Q: The target is an HTH arsR-type domain-containing protein from the Terrabacteria group: MPKALPVLDDISPICCAPLASTPDFPVEDAVRLAIRLKALADPTRLRLIAFMRSRPDQQACTRELAPVVGLSEPTVSHHLKTLEKAGLVSKERRGMSVHYTVETNAIRAMGVAIQLEDVGQIDSRSCRT

The starting minibinder is: SEEQRFEMLMRVAERAREAMKEVVAERGIDAGDNPSEVPETREMALQWIEKVIPIMREVKAEMEAAQ

The two are predicted to dock like this:
């Protein structure tokens, strides 16, 4: 069984410039965006992110998420792990259960990276937060 | 706005799935309906994002037309 390739797990923000707005889009940012977008490019994971993001604390456990997507808890856990590897959710143990929280900064950075507005100069300081 | 960027992201991700199926198929990998389960390589990521750029333009144009 092939192990996953050394996983491209760089979750640094993609916040330099919108992808389609710069002819010299940095290759490293393109790879980071692709990793995260791949994790979102699934109907179930899109629904999970949308549901969790709409919650006041932007988090949920698999028990709460399973009925939302109509799947078993182990299947939902698999999807959440995929999102976690891409840096789109983080997990934390709360008592007997594991809760996943949306990584809001990562989602926002992806949204900035994919917009097609010409933002001119992206302030690199904002990329650090 | 942040909400518009999120909506664009969701639409782009939804359509990008088909582009991912194309990349996986071009490499001879049978992923069925689960192309995102295929391990990511740098080459696949770059190949895929090149296919996604036109999708970004399409989604942006659609959202601007709906405003």
């Amino acid at each position: 069984m092939p192990k996953a390739l050394p996983v491209l797990d760089d979750i640094s923000p993609i916040c330099c410039a919108p992808l389609a707005s710069t002819p010299d889009f940095p290759v490293e940012d393109a790879v980071r965006l692709a990793i995260r977008l791949k994790a979102l490019a699934d109907p179930t994971r899109l629904r999970l992110i949308a549901f969790m993001r709409s919650r006041p604390d932007q988090q949920a456990c698999t028990r709460e998420l399973a009925p939302v997507v109509g799947l078993s808890e182990p299947t939902v856990s698999h999807h959440l792990k995929t999102l976690e590897k891409a840096g789109l959710v983080s997990k934390e143990r709360r008592g007997m259960s594991v809760h996943y929280t949306v990584e809001t900064n990562a989602i926002r950075a992806m949204g900035v990276a994919i917009q097609l507005e010409d933002v001119g100069q992206i302030d690199s300081r904002s990329c650090r937060t | 706005s942040e909400e518009q960027r999120f909506e664009m992201l969701m639409r782009v991700a939804e359509r990008a799935r088909e582009a991912m199926k194309e990349v996986v198929a071009e490499r001879g990998i049978d992923a069925g309906d689960n192309p995102s389960e295929v391990p990511e390589t740098r080459e696949m990521a770059l190949q895929w994002i090149e296919k996604v750029i036109p999708i970004m333009r399409e989604v942006k144009a659609e959202m601007e037309a709906a405003q």

A: All structures and binding outcomes here are computational predictions, not assay measurements.

Q: Binder F6 rests against target I49, R53 and I107, while A45 grazes target V31 and A34. With F6→I/A45→I, would you call the result a stronger or weaker binder?

A: Weaker, by prediction. I45 fits against target L5, V31 and A34, but I6 loses target I49, and binder E3 loses its salt bridge to target R53. The ring may fill that patch better.

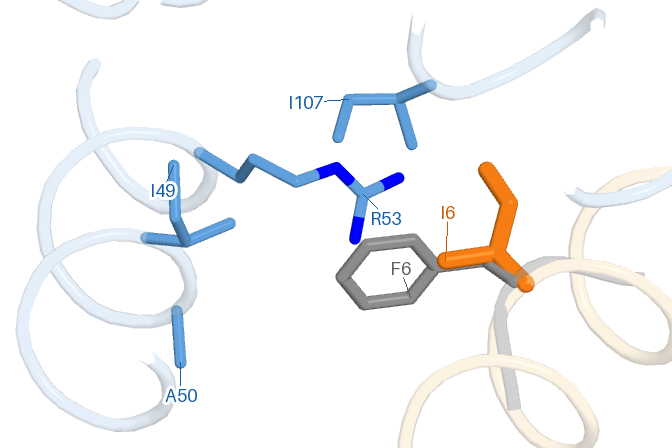
F6→I beside target I49, R53 and I107, with the old side chain gray, the new orange and target residues blue. Each close-up shows one of several predicted models, with close polar atoms joined by dashes; a bond that most other predictions lack is treated as absent in the text.

Q: Binder E2 skims target R53 and R108, and binder I49 contacts target L33 and A34. What would you expect from E2→M/I49→L?

A: Probably much weaker binding. No reliable bound arrangement emerges, so contacts cannot explain the drop.

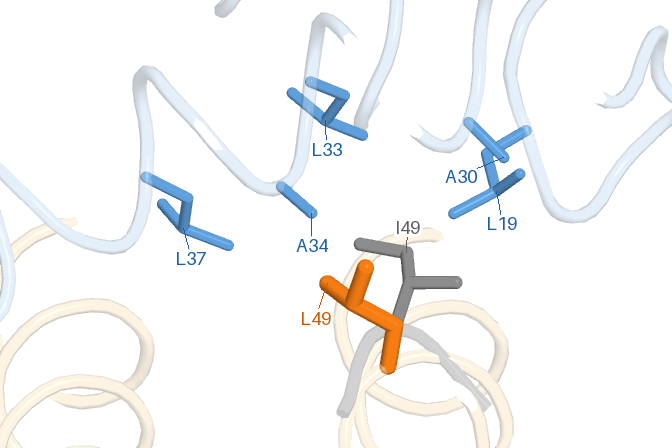
I49→L overlaid on the earlier pose, near target L33 and A34.

Q: Binder R5 lies along target G111, V112 and Q115, V38 makes a backbone hydrogen bond to target K38, and K60 touches target L116. Is the target bound less tightly after R5→Y/V38→T/K60→F?

A: Yes, in the prediction. Y5 adds target R108 and F60 moves to target E117, but the binder shifts, T38 disengages and binder V52 leaves target L37. The new contacts apparently fail to compensate.

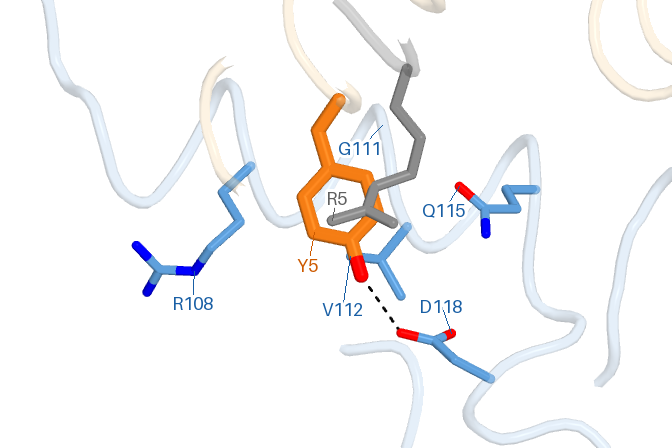
R5→Y beside target R108, G111, V112 and Q115.

Q: In the binder's first helix, A13 meets target L40 and A16 brushes target L37. What consequence does A13→V/A16→P have?

A: Predicted binding becomes far weaker, with no dependable placement. Proline may disrupt the helix, and valine may crowd the interface. The starting design remains the best design so far.

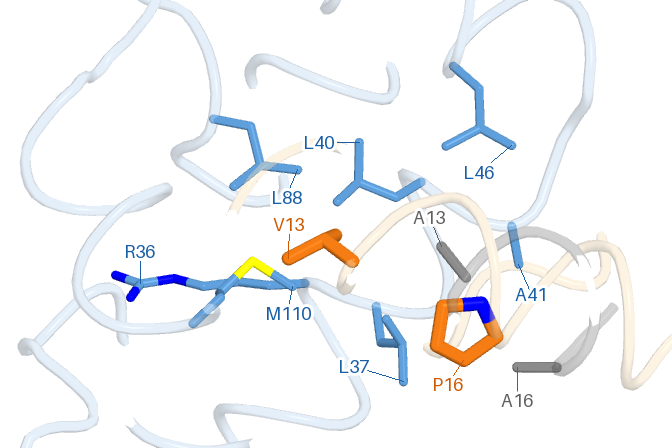
A13→V/A16→P overlaid on the earlier pose, near target L37, L40 and A41.

Q: Binder E14 touches target L46, and W48 covers target A34, L37 and K38. Would E14→Y/W48→F give a stronger or weaker binder?

A: A stronger one, as modelled, so both substitutions carry forward. Y14 reaches target P43 as well as L46, while F48 keeps tryptophan's partners. Tyrosine plausibly suits that nonpolar patch better than glutamate, though neither substitution is isolated.

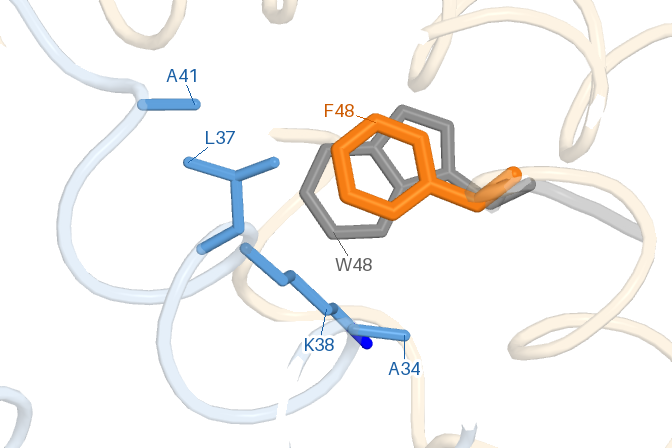
W48→F beside target A34, L37 and K38.

Q: Binder R5 contacts target G111, V112 and Q115, P35 grazes target K38, and M56 meets target L19, I114 and L116. What should R5→E/P35→R/M56→F do to binding?

A: Probably weaken it. E5 only skims the target, as does R35. F56 contacts target I114, Q115 and E117, while binder M8 loses target I114. Thinner packing around this stretch may outweigh a new salt bridge from binder R57 to target E117.

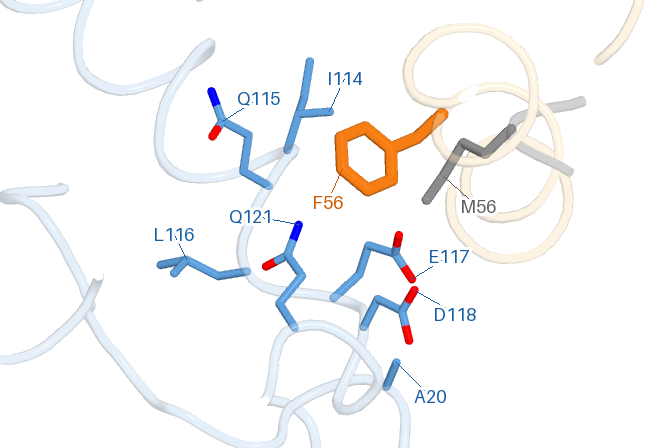
M56→F beside target I114, Q115, L116 and E117.

Q: Binder V24 has no lasting contact, E40 forms a salt bridge with target K38, and R57 leans on target L116. Does V24→A/E40→Q/R57→K loosen binding?

A: No, predicted binding tightens, and all three are kept. Q40 lies against target K38, and K57 retains target L116. Binder S36 gains a backbone hydrogen bond to target K38, and binder R42 reaches target V31. The loop may settle better, even without the salt bridge.

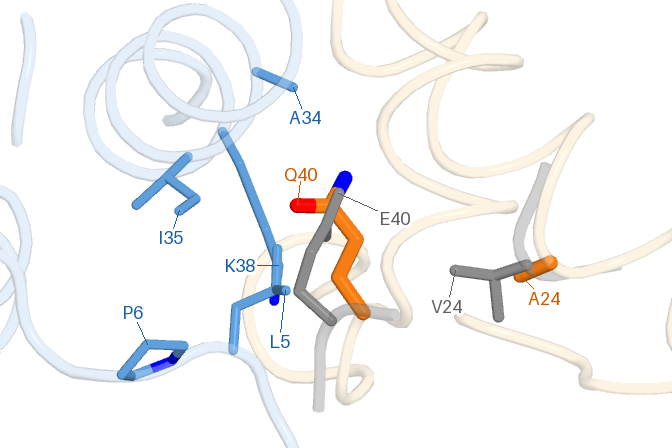
E40→Q/V24→A with target A34, I35 and K38.

Q: Binder M20 rests on target K38, and A45 brushes target A34. What follows from M20→F/A45→E?

A: Computed binding weakens. F20 keeps that contact, and E45 meets target V31 and A34 and pairs with target K38's charge. However, binder S36 and V38 lose their backbone hydrogen bonds to that lysine, seemingly a poor exchange.

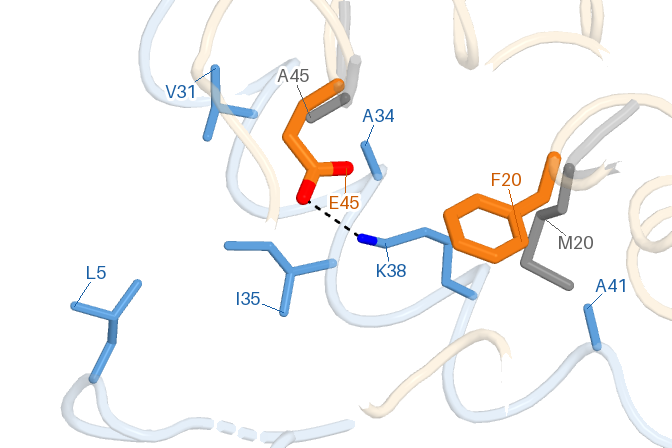
A45→E/M20→F beside target V31, A34 and K38.

Q: Binder M20 and Q40 both touch target K38. Would you call the binder stronger or weaker with M20→W/Q40→M?

A: Stronger, by prediction, making this the best design so far. Both retain target K38, and M40 adds target A34 and I35, although binder R42 leaves target V31. Flexible, nonpolar methionine may suit that surface, but tryptophan could also contribute.

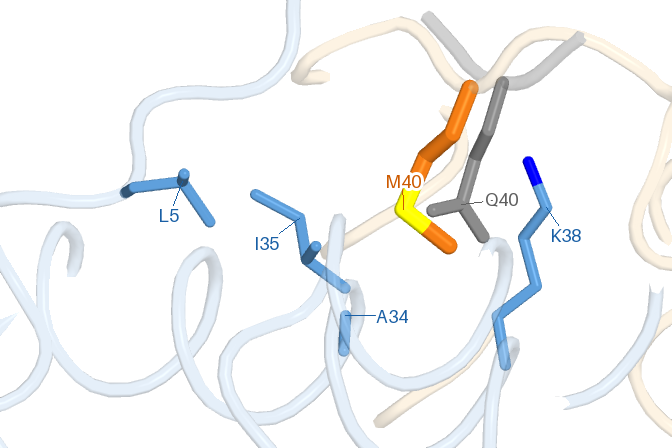
Q40→M beside target A34, I35 and K38.

Q: Binder F6 contacts target I49, R53 and I107, A13 meets target L40, and A16 grazes target A41. What would you expect of F6→M/A13→L/A16→I?

A: Probably far weaker binding. M6 moves to target L46 and A50, L13 adds target A41 and L46, and I16 meets target L37. Binder E2 and E3 lose their salt bridges to target R108 and R53, suggesting that the added bulk displaces the first helix.

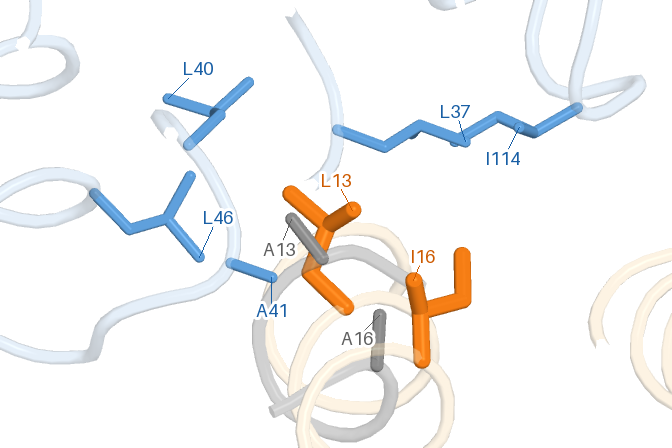
A13→L/A16→I beside target L37, L40, A41 and L46.

Q: Binder R5 still spans target G111, V112 and Q115, and V38 hydrogen-bonds to target K38. Is the target held less tightly after R5→K/V38→S?

A: Yes, as modelled. S38 preserves the backbone bond, but K5 loses target V112. Arginine's particular shape may matter, since trials with tyrosine and glutamate there also fare worse, always alongside other substitutions.

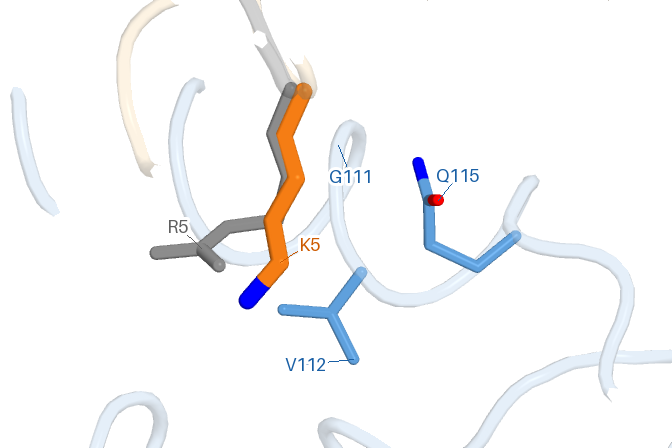
R5→K beside target G111, V112 and Q115.

Q: Binder E3 and R42 form salt bridges with target R53 and E28, respectively. How does E3→D/R42→E affect binding?

A: Predicted binding is about unchanged, and the pair is not adopted. D3 keeps its bridge, while E42 merely skims target L5, V27 and V31. The bridge to target E28 therefore looks dispensable.

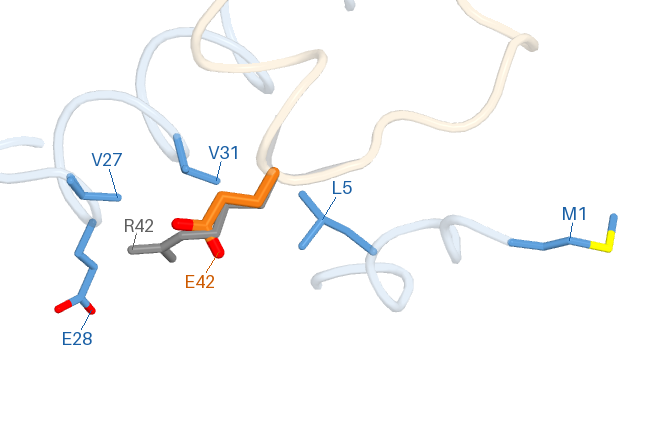
R42→E beside target V27, E28 and V31.

Q: Binder M10 touches target L46, while T41 in the loop has no consistent partner. Would M10→V/T41→W make a stronger or weaker binder?

A: A much weaker one, in the prediction. V10 retains target L46 and W41 reaches target I35, but binder S36 and E37 lose their hydrogen bonds to target K38, R45 and H78. The large ring may distort the loop.

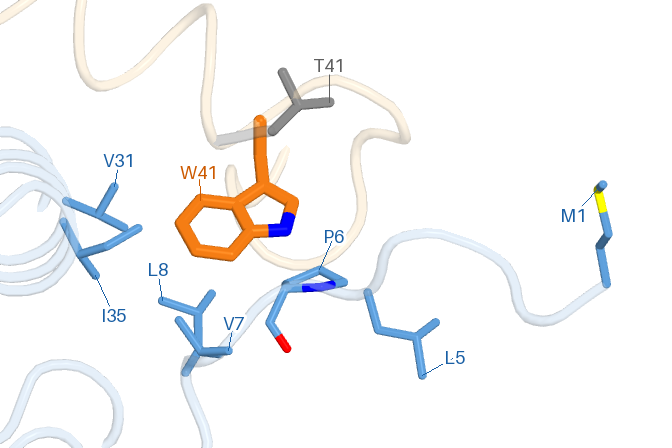
T41→W beside target L5, V31 and I35.

Q: Binder S36 hydrogen-bonds to target K38 and R45, and E37 to target H78. What, if anything, should S36→F/E37→A do to binding?

A: Probably nothing, so neither is kept. A37 disengages, while F36 retains the backbone bond and settles against target K38, A39 and T82. That packing may offset the lost hydrogen bonds.

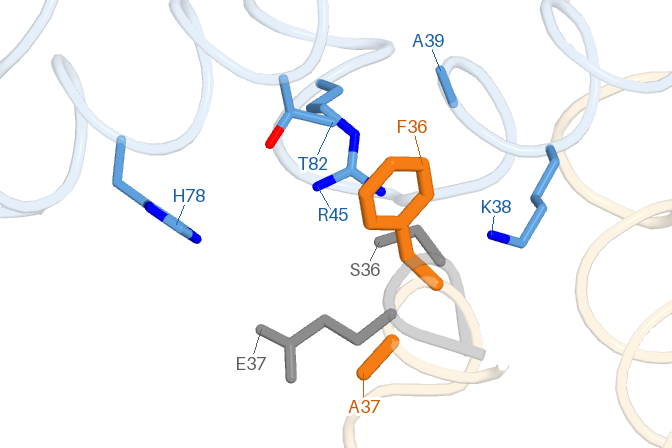
S36→F/E37→A beside target K38, R45, H78 and T82.

Q: Binder R17 touches target A41 and forms a salt bridge with target D42, while M40 covers target A34, I35 and K38. Is binding looser after R17→K/M40→W?

A: Yes, it is predicted to be much looser. K17 loses the bridge, W40 loses target I35, and the backbone bond to target K38 passes from binder V38 to P35. Lysine may lack the reach, and tryptophan the flexibility, to keep those contacts.

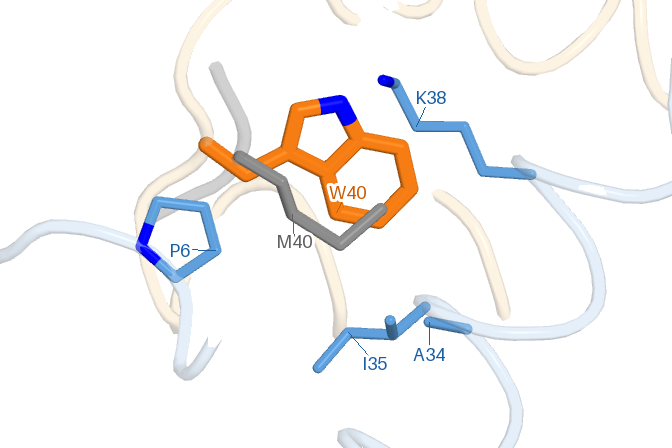
M40→W beside target A34, I35 and K38.

Q: Binder A13 sits against target L40, and S36 bonds to target K38 and R45. What consequence does A13→M/S36→E have?

A: Computed binding becomes far weaker. M13 adds target L37, A41 and L46, while binder V52 loses target L37. E36 forms a salt bridge with target R45 but approaches the like charge of target D42. Crowding and repulsion are both plausible.

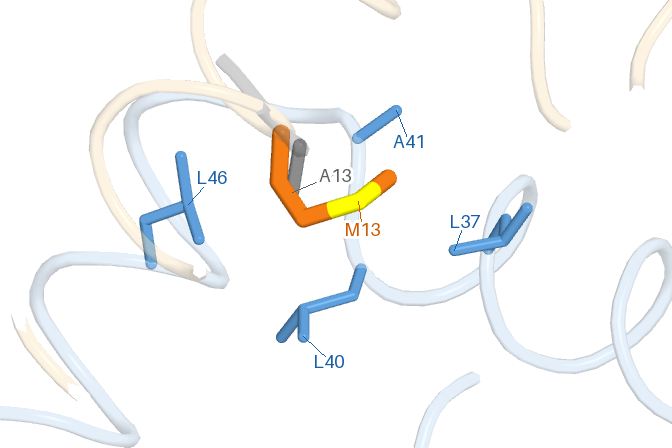
A13→M beside target L37, L40, A41 and L46.

Q: Which design is best overall?

A: The one carrying E14→Y/M20→W/V24→A/E40→M/W48→F/R57→K, with a confidently modelled interface and far better predicted binding than the start: SEEQRFEMLMRVAYRAREAWKEVAAERGIDAGDNPSEVPMTREMALQFIEKVIPIMKEVKAEMEAAQ

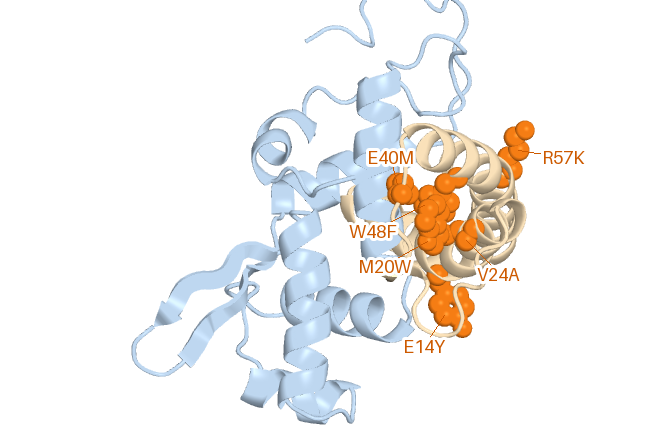
The final complex, with the target pale blue, the binder pale orange and changed side chains as orange spheres.

Q: What does this target want from a binder?

A: The predictions favor nonpolar packing from both binder helices: F6 against target I49 and I107, L9 against target L40, M110 and I114, Y14 against target P43 and L46, and F48, I49 and V52 around target L33, A34 and L37. They favor arginine at binder positions 5 and 17, and small alanines at 13, 16 and 45. Around target K38, they favor binder W20, a flexible M40 and backbone hydrogen bonds from loop positions 36 and 38.

They disfavor bulk at binder position 13, proline within the first helix, tryptophan at 40 or 41, and new salt bridges that cost the loop its hydrogen bonds. Because every trial combines substitutions, each single-position preference remains an inference.